Mutating a nanobody against an Actinomycetota nuclease

The starting design is a nanobody (VHH) that rests all three of its binding loops, CDR1 to CDR3, on helices and neighbouring loops of a nuclease from Actinomycetota. Every structure and outcome here comes from a model's prediction rather than an experiment.

Target sequence, possibly a single domain: MVSITDGDTIRVVIDGVEEPLRLIGINAPEGGECVAAAATARMAVLVAGQTVRLESDVSNRDQYDRLLRYVYVNDLFVNEILVREGLALAREYSPDTAMASVMEAAQTQAEAEGIGMWAADACGVAASGEIRVGKIRYDADGNDNNNLNDEWVEITNLGSTAVDLTGWQVKDESASHRYNFPSGFVLAAGGTARLHTGCGTDTDTFLYWCFTSSAIWNNSGDTVFILDPSGNFVDSKSY

Starting design: QVQLQESGGGLVQPGGSLRLSCAASGTDLILLYMGWYRQAPGKERELVASITFFGGANYAESVEGRFTISRDNVKNTLYLQMNSLKPEDTAMYYCRDQYRGSWGQGTQVTVSS

The predicted pose of the binder on its target:
């Protein structure tokens, strides 16, 4: 028997013992986001009242003592389904990577079809404007946290009208790295702003995350996401 | 084993309407991610519409505004309402269980004057 915690975490009963379980290879949206509630509801429909089949990868439990499993119901791969329907991100955590290519393919298809979190209005009225991820500089010289401003991403307005980015966000694949644009920041038509990882003084075109003293963008690969004020994903670009 | 059976195809004049049905057995549609595909002569199968658990629909650009996908979980049936039909919509139409890759046998839609 299964109870649902959120879109990537459930509790299962195994031999009369209730166990917390984290789905391998996915990252559900954070609580309070509209897609998070949808992901939780979908998980419940898939697994509630069902006998589930659990398969491990390399690790048995995570650092929080939760079981790490791939979850199946009637040969339906629950982990993949959530990604395929745009209710979770594909997320690889070494060494548990056996199904990483399956999750990545599911996300690519969900993005291409514009479903779940990838729908322009998934979380409410989509913001107007054509805001896109531009160039990404993820490999700072010397691989040194003292050069954080050599790590940056460009945000570009491809539209014909200026866009007020109040309430917009930039994030990476993790749950913890979110940048909020300053209130009243306007990106001119055809304009580009550069968001540096380190600290500095904002201008009309240079912005500074200044979140921590460590890099945000992984040198080995990551994805830049842009979200509108309603939380809709507007664009993404992987490297 | 999932079985899918399409119906509702036929011959219709341009501007007309048809409603396709896809009856599913061997599983509950609520568990699946279903779609309608079509294949015109000499062309590859293409996705026409898909529908998520929450009823969010995705449409090919060529049919958006004219076609509506829906499902009835009680009858375990997927639908495609096709309005304002054009000769370019002439094709064999298939429903598909996108998780297992199962296809129905198809129903022919022909739009001609």
């Amino acid at each position: 028997m299964v109870s649902i915690t959120d879109g990537d975490t459930i509790r299962v009963v195994i031999d009369g013992v209730e166990e917390p379980l984290r789905l391998i290879g996915i990252n559900a949206p954070e609580g309070g986001e509209c897609v998070a509630a949808a992901a939780t509801a979908r998980m419940a429909v898939l697994v509630a009242g069902q006998t589930v089949r659990l398969e491990s990868d390399v690790s048995n439990r995570d650092q929080y003592d939760r079981l790490l499993r791939y979850v199946y119901v009637n040969d339906l791969f629950v982990n993949e389904i959530l990604v395929r329907e745009g209710l979770a991100l594909a997320r690889e955590y070494s060494p548990d990577t056996a199904m990483a290519s399956v999750m990545e393919a599911a996300q690519t298809q969900a993005e291409a079809e514009g479903i779940g979190m990838w729908a322009a209005d998934a979380c409410g009225v989509a913001a107007s404007g054509e805001i896109r991820v531009g160039k990404i500089r993820y490999d700072a010289d010397g691989n040194d946290n003292n050069n954080l401003n050599d790590e940056w991403v460009e945000i570009t307005n491809l539209g014909s009208t200026a866009v007020d980015l109040t309430g917009w966000q930039v994030k990476d694949e993790s749950a913890s790295h979110r940048y909020n644009f300053p209130s009243g920041f306007v990106l001119a038509a055809g304009g580009t702003a550069r968001l540096h990882t380190g600290c500095g003084t904002d201008t009309d075109t240079f912005l500074y995350w200044c979140f921590t003293s460590s890099a945000i963008w992984n040198n080995s690969g990551d994805t830049v996401f842009i979200l509108d004020p309603s939380g809709n994903f507007v664009d993404s670009k992987s490297y | 084993q999932v079985q899918l059976q399409e119906s509702g195809g036929g011959l219709v004049q341009p501007g007309g309407s048809l409603r396709l049905s896809c009856a599913a057995s061997g599983t509950d549609l609520i568990l699946l991610y279903m779609g309608w595909y079509r294949q015109a002569p000499g062309k590859e199968r293409e996705l026409v519409a898909s529908i998520t658990f929450f009823g969010g629909a995705n449409y090919a650009e060529s049919v958006e505004g004219r076609f509506t996908i829906s499902r009835d979980n009680v009858k375990n049936t997927l639908y495609l309402q096709m309005n304002s039909l054009k000769p370019e919509d002439t094709a064999m139409y298939y429903c598909r269980d996108q998780y297992r890759g199962s296809w129905g046998q198809g129903t022919q839609v022909t739009v001609s004057s």

Numbering is sequential along each chain, not by an antibody scheme. The binder's CDR1 stretches from the target's Arg42 to its Glu113, CDR2 covers the helix around Ala41 and the loop at Ile115, and CDR3 lies by Leu76 and Glu85. Each design is made from, and compared with, the best so far, called the parent.

1. The binder's Thr52, in CDR2, packs against the target's Ile115. Would p.Thr52Ser make the binder better? Probably not; it is predicted to be far worse, and the parent stays. The model finds no reliable placement for it. Serine keeps the hydroxyl but lacks threonine's methyl, which suggests that this small nonpolar group matters, either against Ile115 or in shaping the loop.

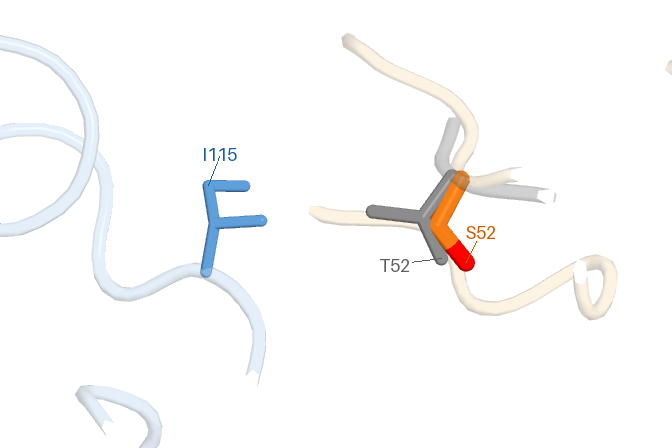
Close-up of p.Thr52Ser beside the target's Ile115, with the old side chain in gray, the new one in orange and target residues in blue. Dashes in these pictures mark polar contacts in a single prediction; the discussion ignores those that don't recur across predictions.

2. The binder's Phe54, in CDR2, lies on the target's Ala38, Ala41, Arg42 and Leu87. If you tried p.Phe54Gly, what outcome would you anticipate? A steep decline in predicted binding, with no convincing pose, so Phe54 stays. Alanines leave room on a helix surface for a broad ring. Glycine would leave that patch uncovered and may also loosen the loop.

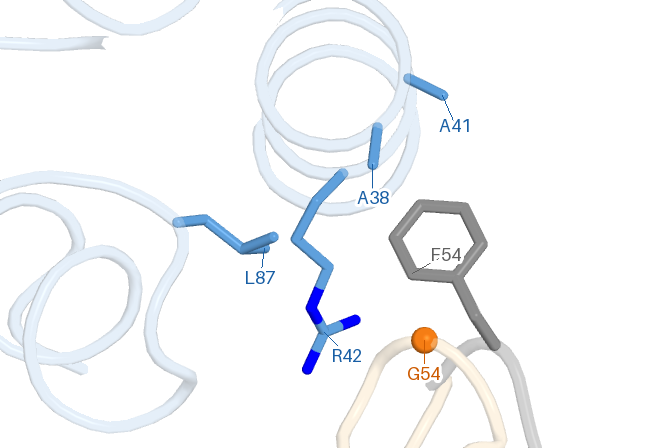
p.Phe54Gly, overlaid on the parent's pose, with the target's Ala38, Ala41, Arg42 and Leu87.

3. The binder's Leu31, in CDR1, touches the target's Leu46 and hydrogen-bonds through its backbone to Arg42. Does p.Leu31Met hurt binding? No, it is predicted to help, and this design becomes the parent. The backbone bond is not seen in this model, but Met31 keeps Leu46 and also reaches the target's Leu76. Its longer, unbranched side chain seems well suited to bridging the two leucines.

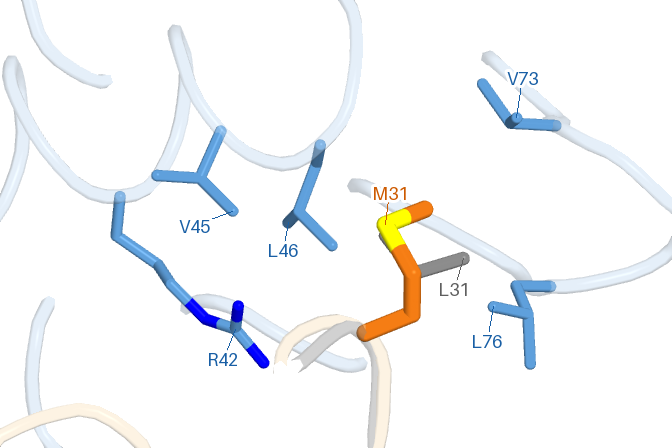
p.Leu31Met among the target's Arg42, Val45, Leu46, Val73 and Leu76.

4. In CDR1, Met31 spans the target's Leu46 and Leu76, while Tyr33 lies against Arg84, Glu113 and Ile115 and hydrogen-bonds to Glu113. Do p.Met31Leu and p.Tyr33Thr together increase binding, decrease it or leave it unchanged? Predicted binding decreases sharply, no dependable pose emerges, and neither mutation is kept. Leu31 already held a pose in the starting design, so suspicion falls mainly on threonine, which is probably too short to replace the ring.

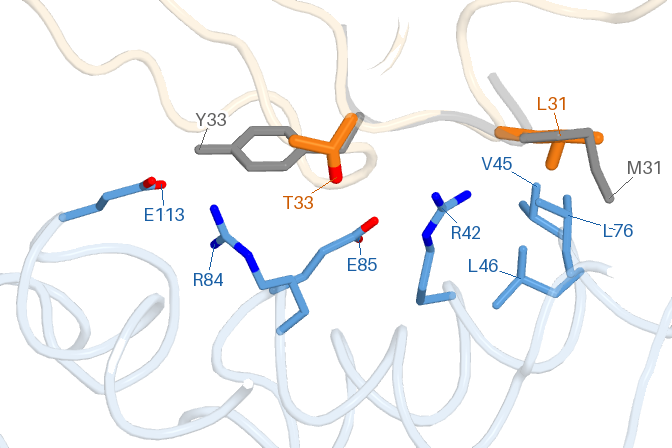
p.Met31Leu and p.Tyr33Thr, overlaid on the parent's pose, near the target's Leu46, Leu76, Arg84 and Glu113.

5. The binder's Arg100, in CDR3, hydrogen-bonds to the backbone of the target's Asn74 and rests on Leu76. Does p.Arg100Tyr strengthen binding? Yes, according to the prediction, and this is the new parent. Tyr100 keeps both interactions, and the binder's Gln98 gains a hydrogen bond to the target's Arg84. A stiff ring may cover Leu76 better than flexible arginine, or the benefit may come from the change at Gln98.

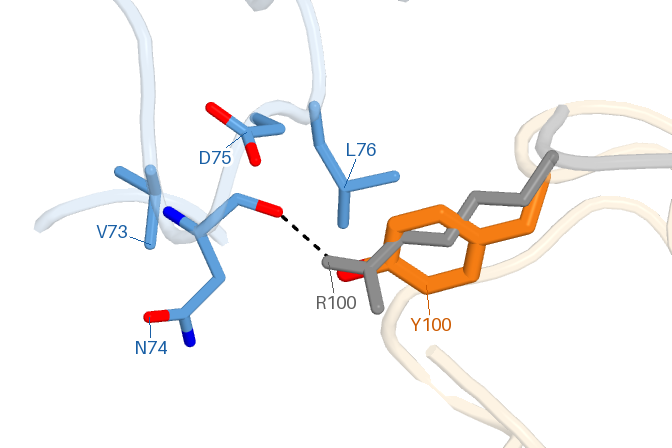
p.Arg100Tyr beside the target's Val73, Asn74, Asp75 and Leu76.

6. In this parent, Met31 touches the target's Leu46 and Leu76, and its backbone again bonds to Arg42. Would p.Met31Val make the binder better? Probably not; it looks much worse, with no trustworthy pose, and Met31 stays. Valine is hydrophobic too, but it is short and branches next to the backbone. The predicted order of methionine, then leucine, then valine suggests that reach matters here.

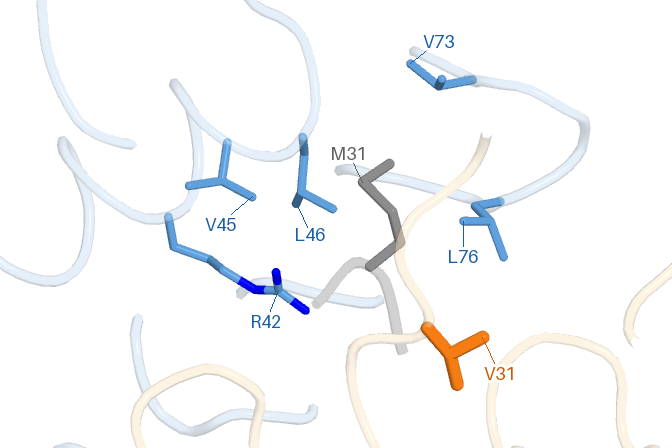
p.Met31Val, overlaid on the parent's pose, with the target's Arg42, Leu46 and Leu76.

7. The binder's Ile30, in CDR1, packs against the target's Val45 and makes a backbone hydrogen bond to Arg42. What would you expect from p.Ile30Glu? A large drop in predicted binding, so it is discarded. Glu30 only grazes Arg42, and both the backbone bond and the Val45 contact are gone. A nearby arginine does not guarantee a salt bridge, and a carboxylate is probably a poor cover for valine.

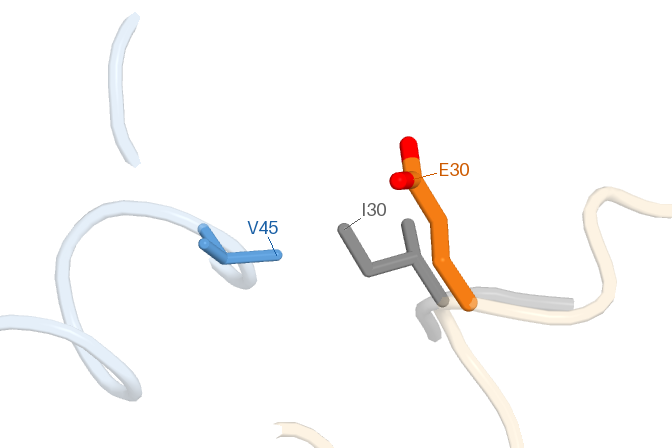
p.Ile30Glu next to the target's Val45.

8. The binder's Phe53, in CDR2, sits on the target's Arg42 and Val45. Does p.Phe53Lys hurt binding? Yes, badly, in the prediction; the binder has no settled position, and the parent stands. Lysine removes a flat nonpolar face and brings a positive charge close to Arg42, and either could account for the loss.

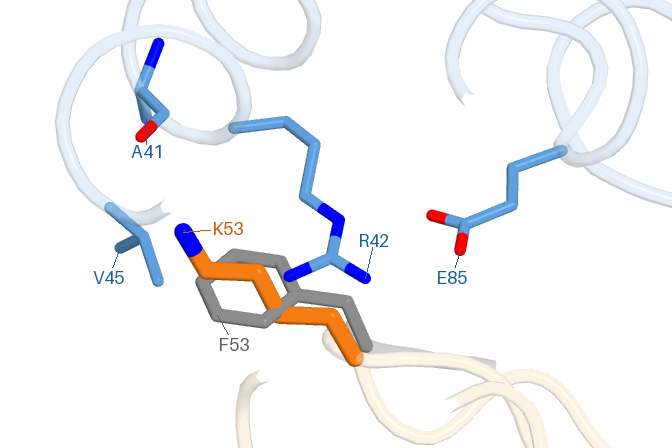
p.Phe53Lys, overlaid on the parent's pose, with the target's Ala41, Arg42, Val45 and Glu85.

9. Tyr33 in CDR1 contacts the target's Arg84, Glu113 and Ile115, with a hydrogen bond to Glu113, whereas Ser50 in CDR2 has no lasting target contact. With p.Tyr33Leu and p.Ser50Met together, does binding rise, fall or hold steady? It is predicted to rise, and both mutations pass into the new parent. Leu33 keeps only Arg84, while Met50 takes over the packing on Glu113 and Ile115. The binder's Phe53 also gains the target's Ala41, and its Asn58 now bonds to the Glu113 backbone. The pair seems to share out tyrosine's job, so neither can be credited alone.

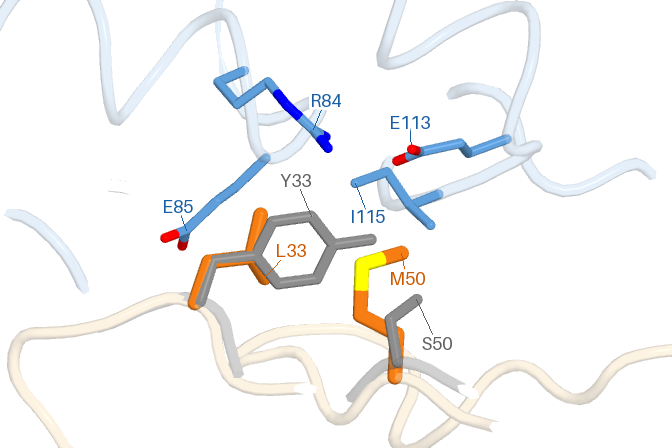
p.Tyr33Leu and p.Ser50Met with the target's Arg84, Glu85, Glu113 and Ile115.

10. Phe53 now covers the target's Ala41, Arg42 and Val45. Does p.Phe53Tyr strengthen binding? No, modelled binding gets far weaker, with no credible pose, and Phe53 remains. The only addition is a hydroxyl, which may end up buried without a hydrogen-bonding partner, although there is no reliable structure to confirm that.

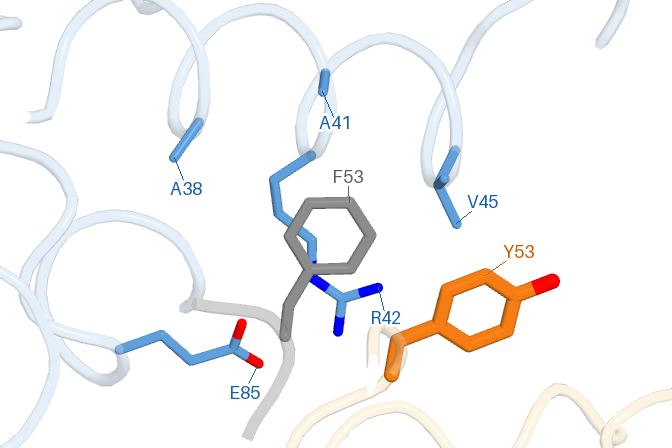
p.Phe53Tyr, overlaid on the parent's pose, near the target's Ala38, Ala41, Arg42 and Val45.

11. Ile30 touches the target's Val45 and bonds through its backbone to Arg42, and Phe53 lies on Ala41, Arg42 and Val45. Would p.Ile30Phe with p.Phe53Trp make the binder better? Probably not; the prediction is worse, and neither is adopted. Phe30 keeps the isoleucine's contacts, while Trp53 keeps those of Phe53, adds Ala38 and Leu87, and hydrogen-bonds to the Ala38 backbone. These contacts do not explain the decline, and the blame cannot be assigned to either mutation.

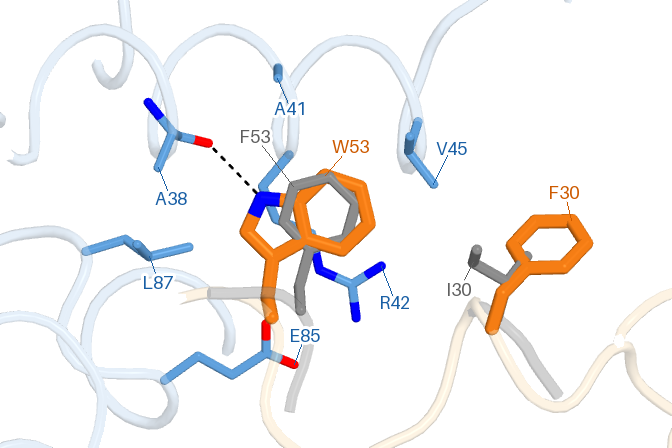
p.Phe53Trp and p.Ile30Phe with the target's Ala38, Ala41, Arg42, Val45 and Leu87.

12. Phe53 rests on the target's Ala41, Arg42 and Val45, while Tyr99 in CDR3 packs against Ile81, Arg84 and Glu85 and hydrogen-bonds to Glu85. If you combined p.Phe53Gln and p.Tyr99Ala, what would you anticipate? A severe decline in predicted binding, with no well-defined pose, so the parent is retained. Glutamine puts a polar amide on a largely nonpolar patch, and alanine gives up both ring and hydroxyl. Either might be enough.

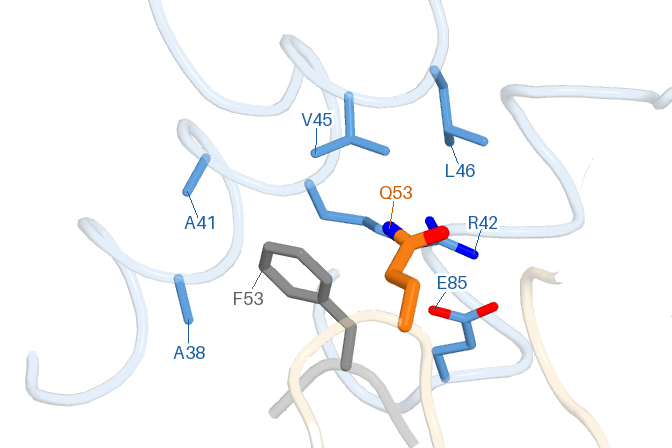
p.Phe53Gln, overlaid on the parent's pose, near the target's Ala41, Arg42, Val45 and Leu46.

13. The binder's Tyr100 lies on the target's Leu76 and bonds to the Asn74 backbone. Does p.Tyr100Lys hurt binding? Yes, it is predicted to, and Tyr100 stays. Lys100 makes the same contacts, so they alone do not explain the difference. Since arginine also trailed tyrosine, a flexible, positively charged chain may suit this spot less well than a neutral ring.

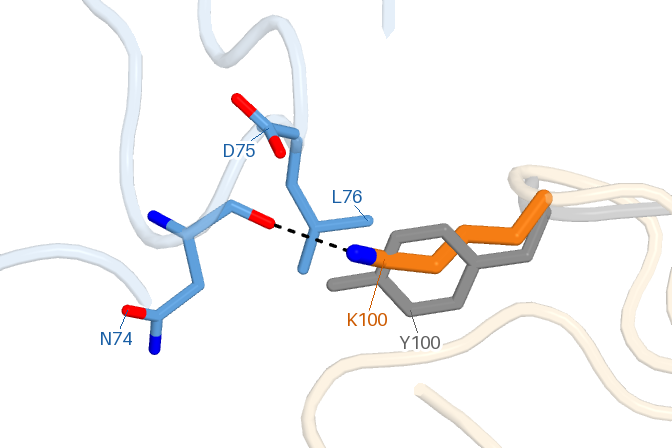
p.Tyr100Lys beside the target's Asn74, Asp75 and Leu76.

14. Again the parent has Tyr100 against the target's Leu76 and the Asn74 backbone. Is binding increased, decreased or unchanged by p.Tyr100Trp? Greatly decreased, in the prediction; the model cannot place the binder with confidence, and the mutation is dropped. Being aromatic is apparently not enough. Tryptophan's wider double ring may not fit where the slimmer tyrosine, arginine and lysine all do.

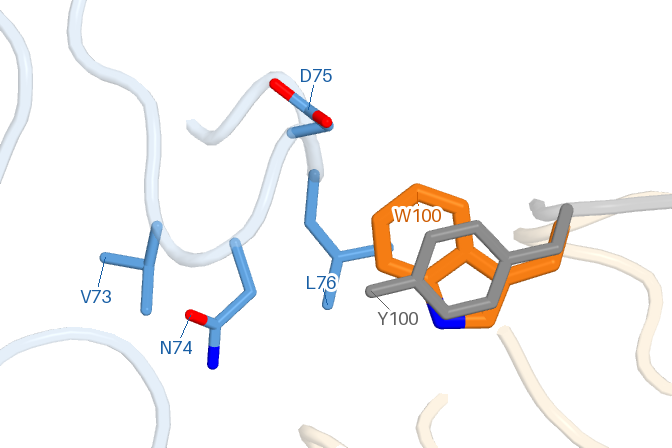
p.Tyr100Trp, overlaid on the parent's pose, with the target's Val73, Asn74, Asp75 and Leu76.

15. The binder's Gln98, in CDR3, hydrogen-bonds to the target's Arg84. Does p.Gln98Asn strengthen binding? No, computed binding is much weaker, the pose becomes uncertain, and Gln98 is kept. Asparagine carries the same amide on a chain one carbon shorter, so it may fall short of Arg84. Earlier designs held a pose without that bond, however, so a change in loop shape may also contribute.

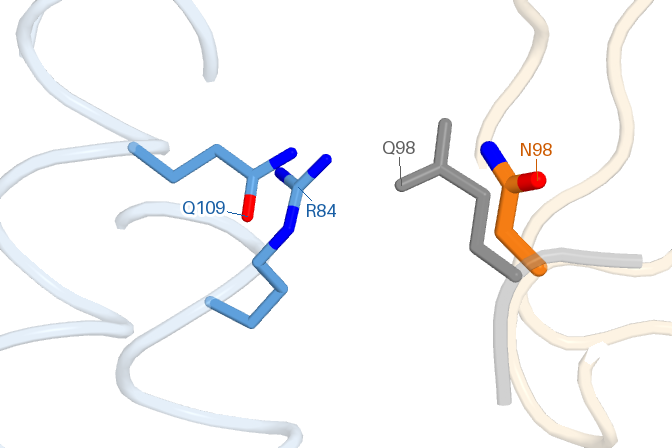
p.Gln98Asn, overlaid on the parent's pose, with the target's Arg84 and Gln109.

16. Phe53 covers the target's Ala41, Arg42 and Val45, and Tyr100 meets Leu76 and the Asn74 backbone. Would p.Phe53Leu with p.Tyr100Phe make the binder better? Probably not; it looks far worse, no reliable pose is found, and the parent stands. Both positions remain hydrophobic, but one loses its flat ring and the other its hydroxyl. This design cannot show which loss matters more.

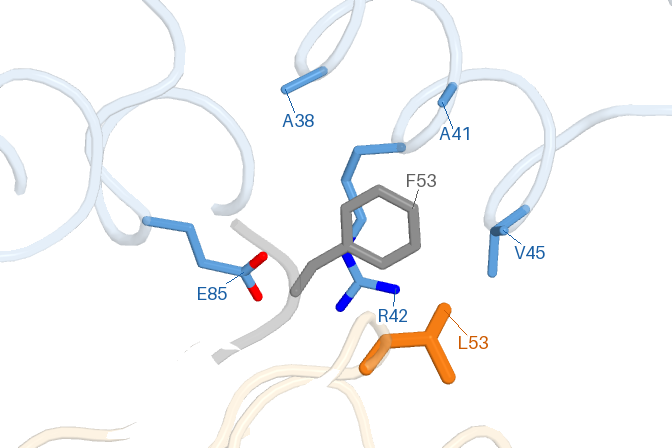
p.Phe53Leu, overlaid on the parent's pose, near the target's Ala38, Ala41, Arg42 and Val45.

The best overall is design 9, which carries p.Leu31Met, p.Tyr33Leu, p.Ser50Met and p.Arg100Tyr. It is predicted to bind far better than the starting design, with moderate confidence in the modelled interface.

Final design: QVQLQESGGGLVQPGGSLRLSCAASGTDLIMLLMGWYRQAPGKERELVAMITFFGGANYAESVEGRFTISRDNVKNTLYLQMNSLKPEDTAMYYCRDQYYGSWGQGTQVTVSS

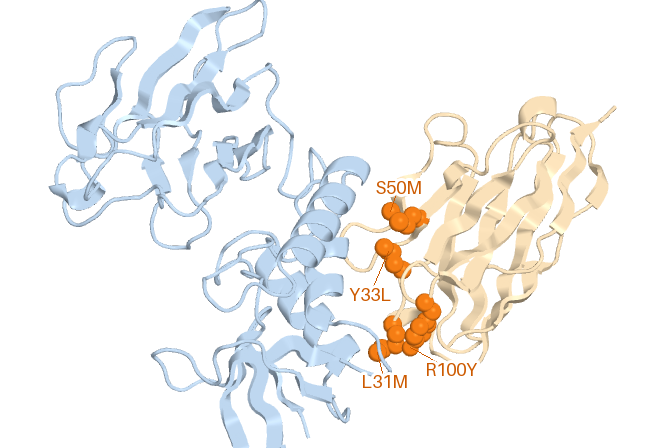
The whole final complex, with the target in pale blue, the binder in pale orange and the side chains that differ from the start as orange spheres.

The predictions favor a binder that covers this target's nonpolar patches with closely fitted side chains. Along the helix bearing the target's Arg42, they favor a hydrophobic residue such as isoleucine at binder position 30 and phenylalanines at 53 and 54, the latter now lying on the target's Val35, Ala38, Leu87 and Gly116. Position 31 does best with methionine, long enough to join the target's Leu46 and Leu76. Around the target's Arg84, Glu113 and Ile115, the preferred arrangement is Leu33 paired with Met50, with Thr52 alongside.

In CDR3, the favored side chains can hydrogen-bond: Gln98 to the target's Arg84, Tyr99 to Glu85, and Tyr100 to the Asn74 backbone while it covers Leu76. The predictions argue against shortening binder residues 31, 52, 54 or 98, against glutamate at 30, against lysine or tyrosine at 53, and against lysine or tryptophan at 100. Even a conservative swap can cost the modelled pose, and extra contacts do not by themselves make a better design.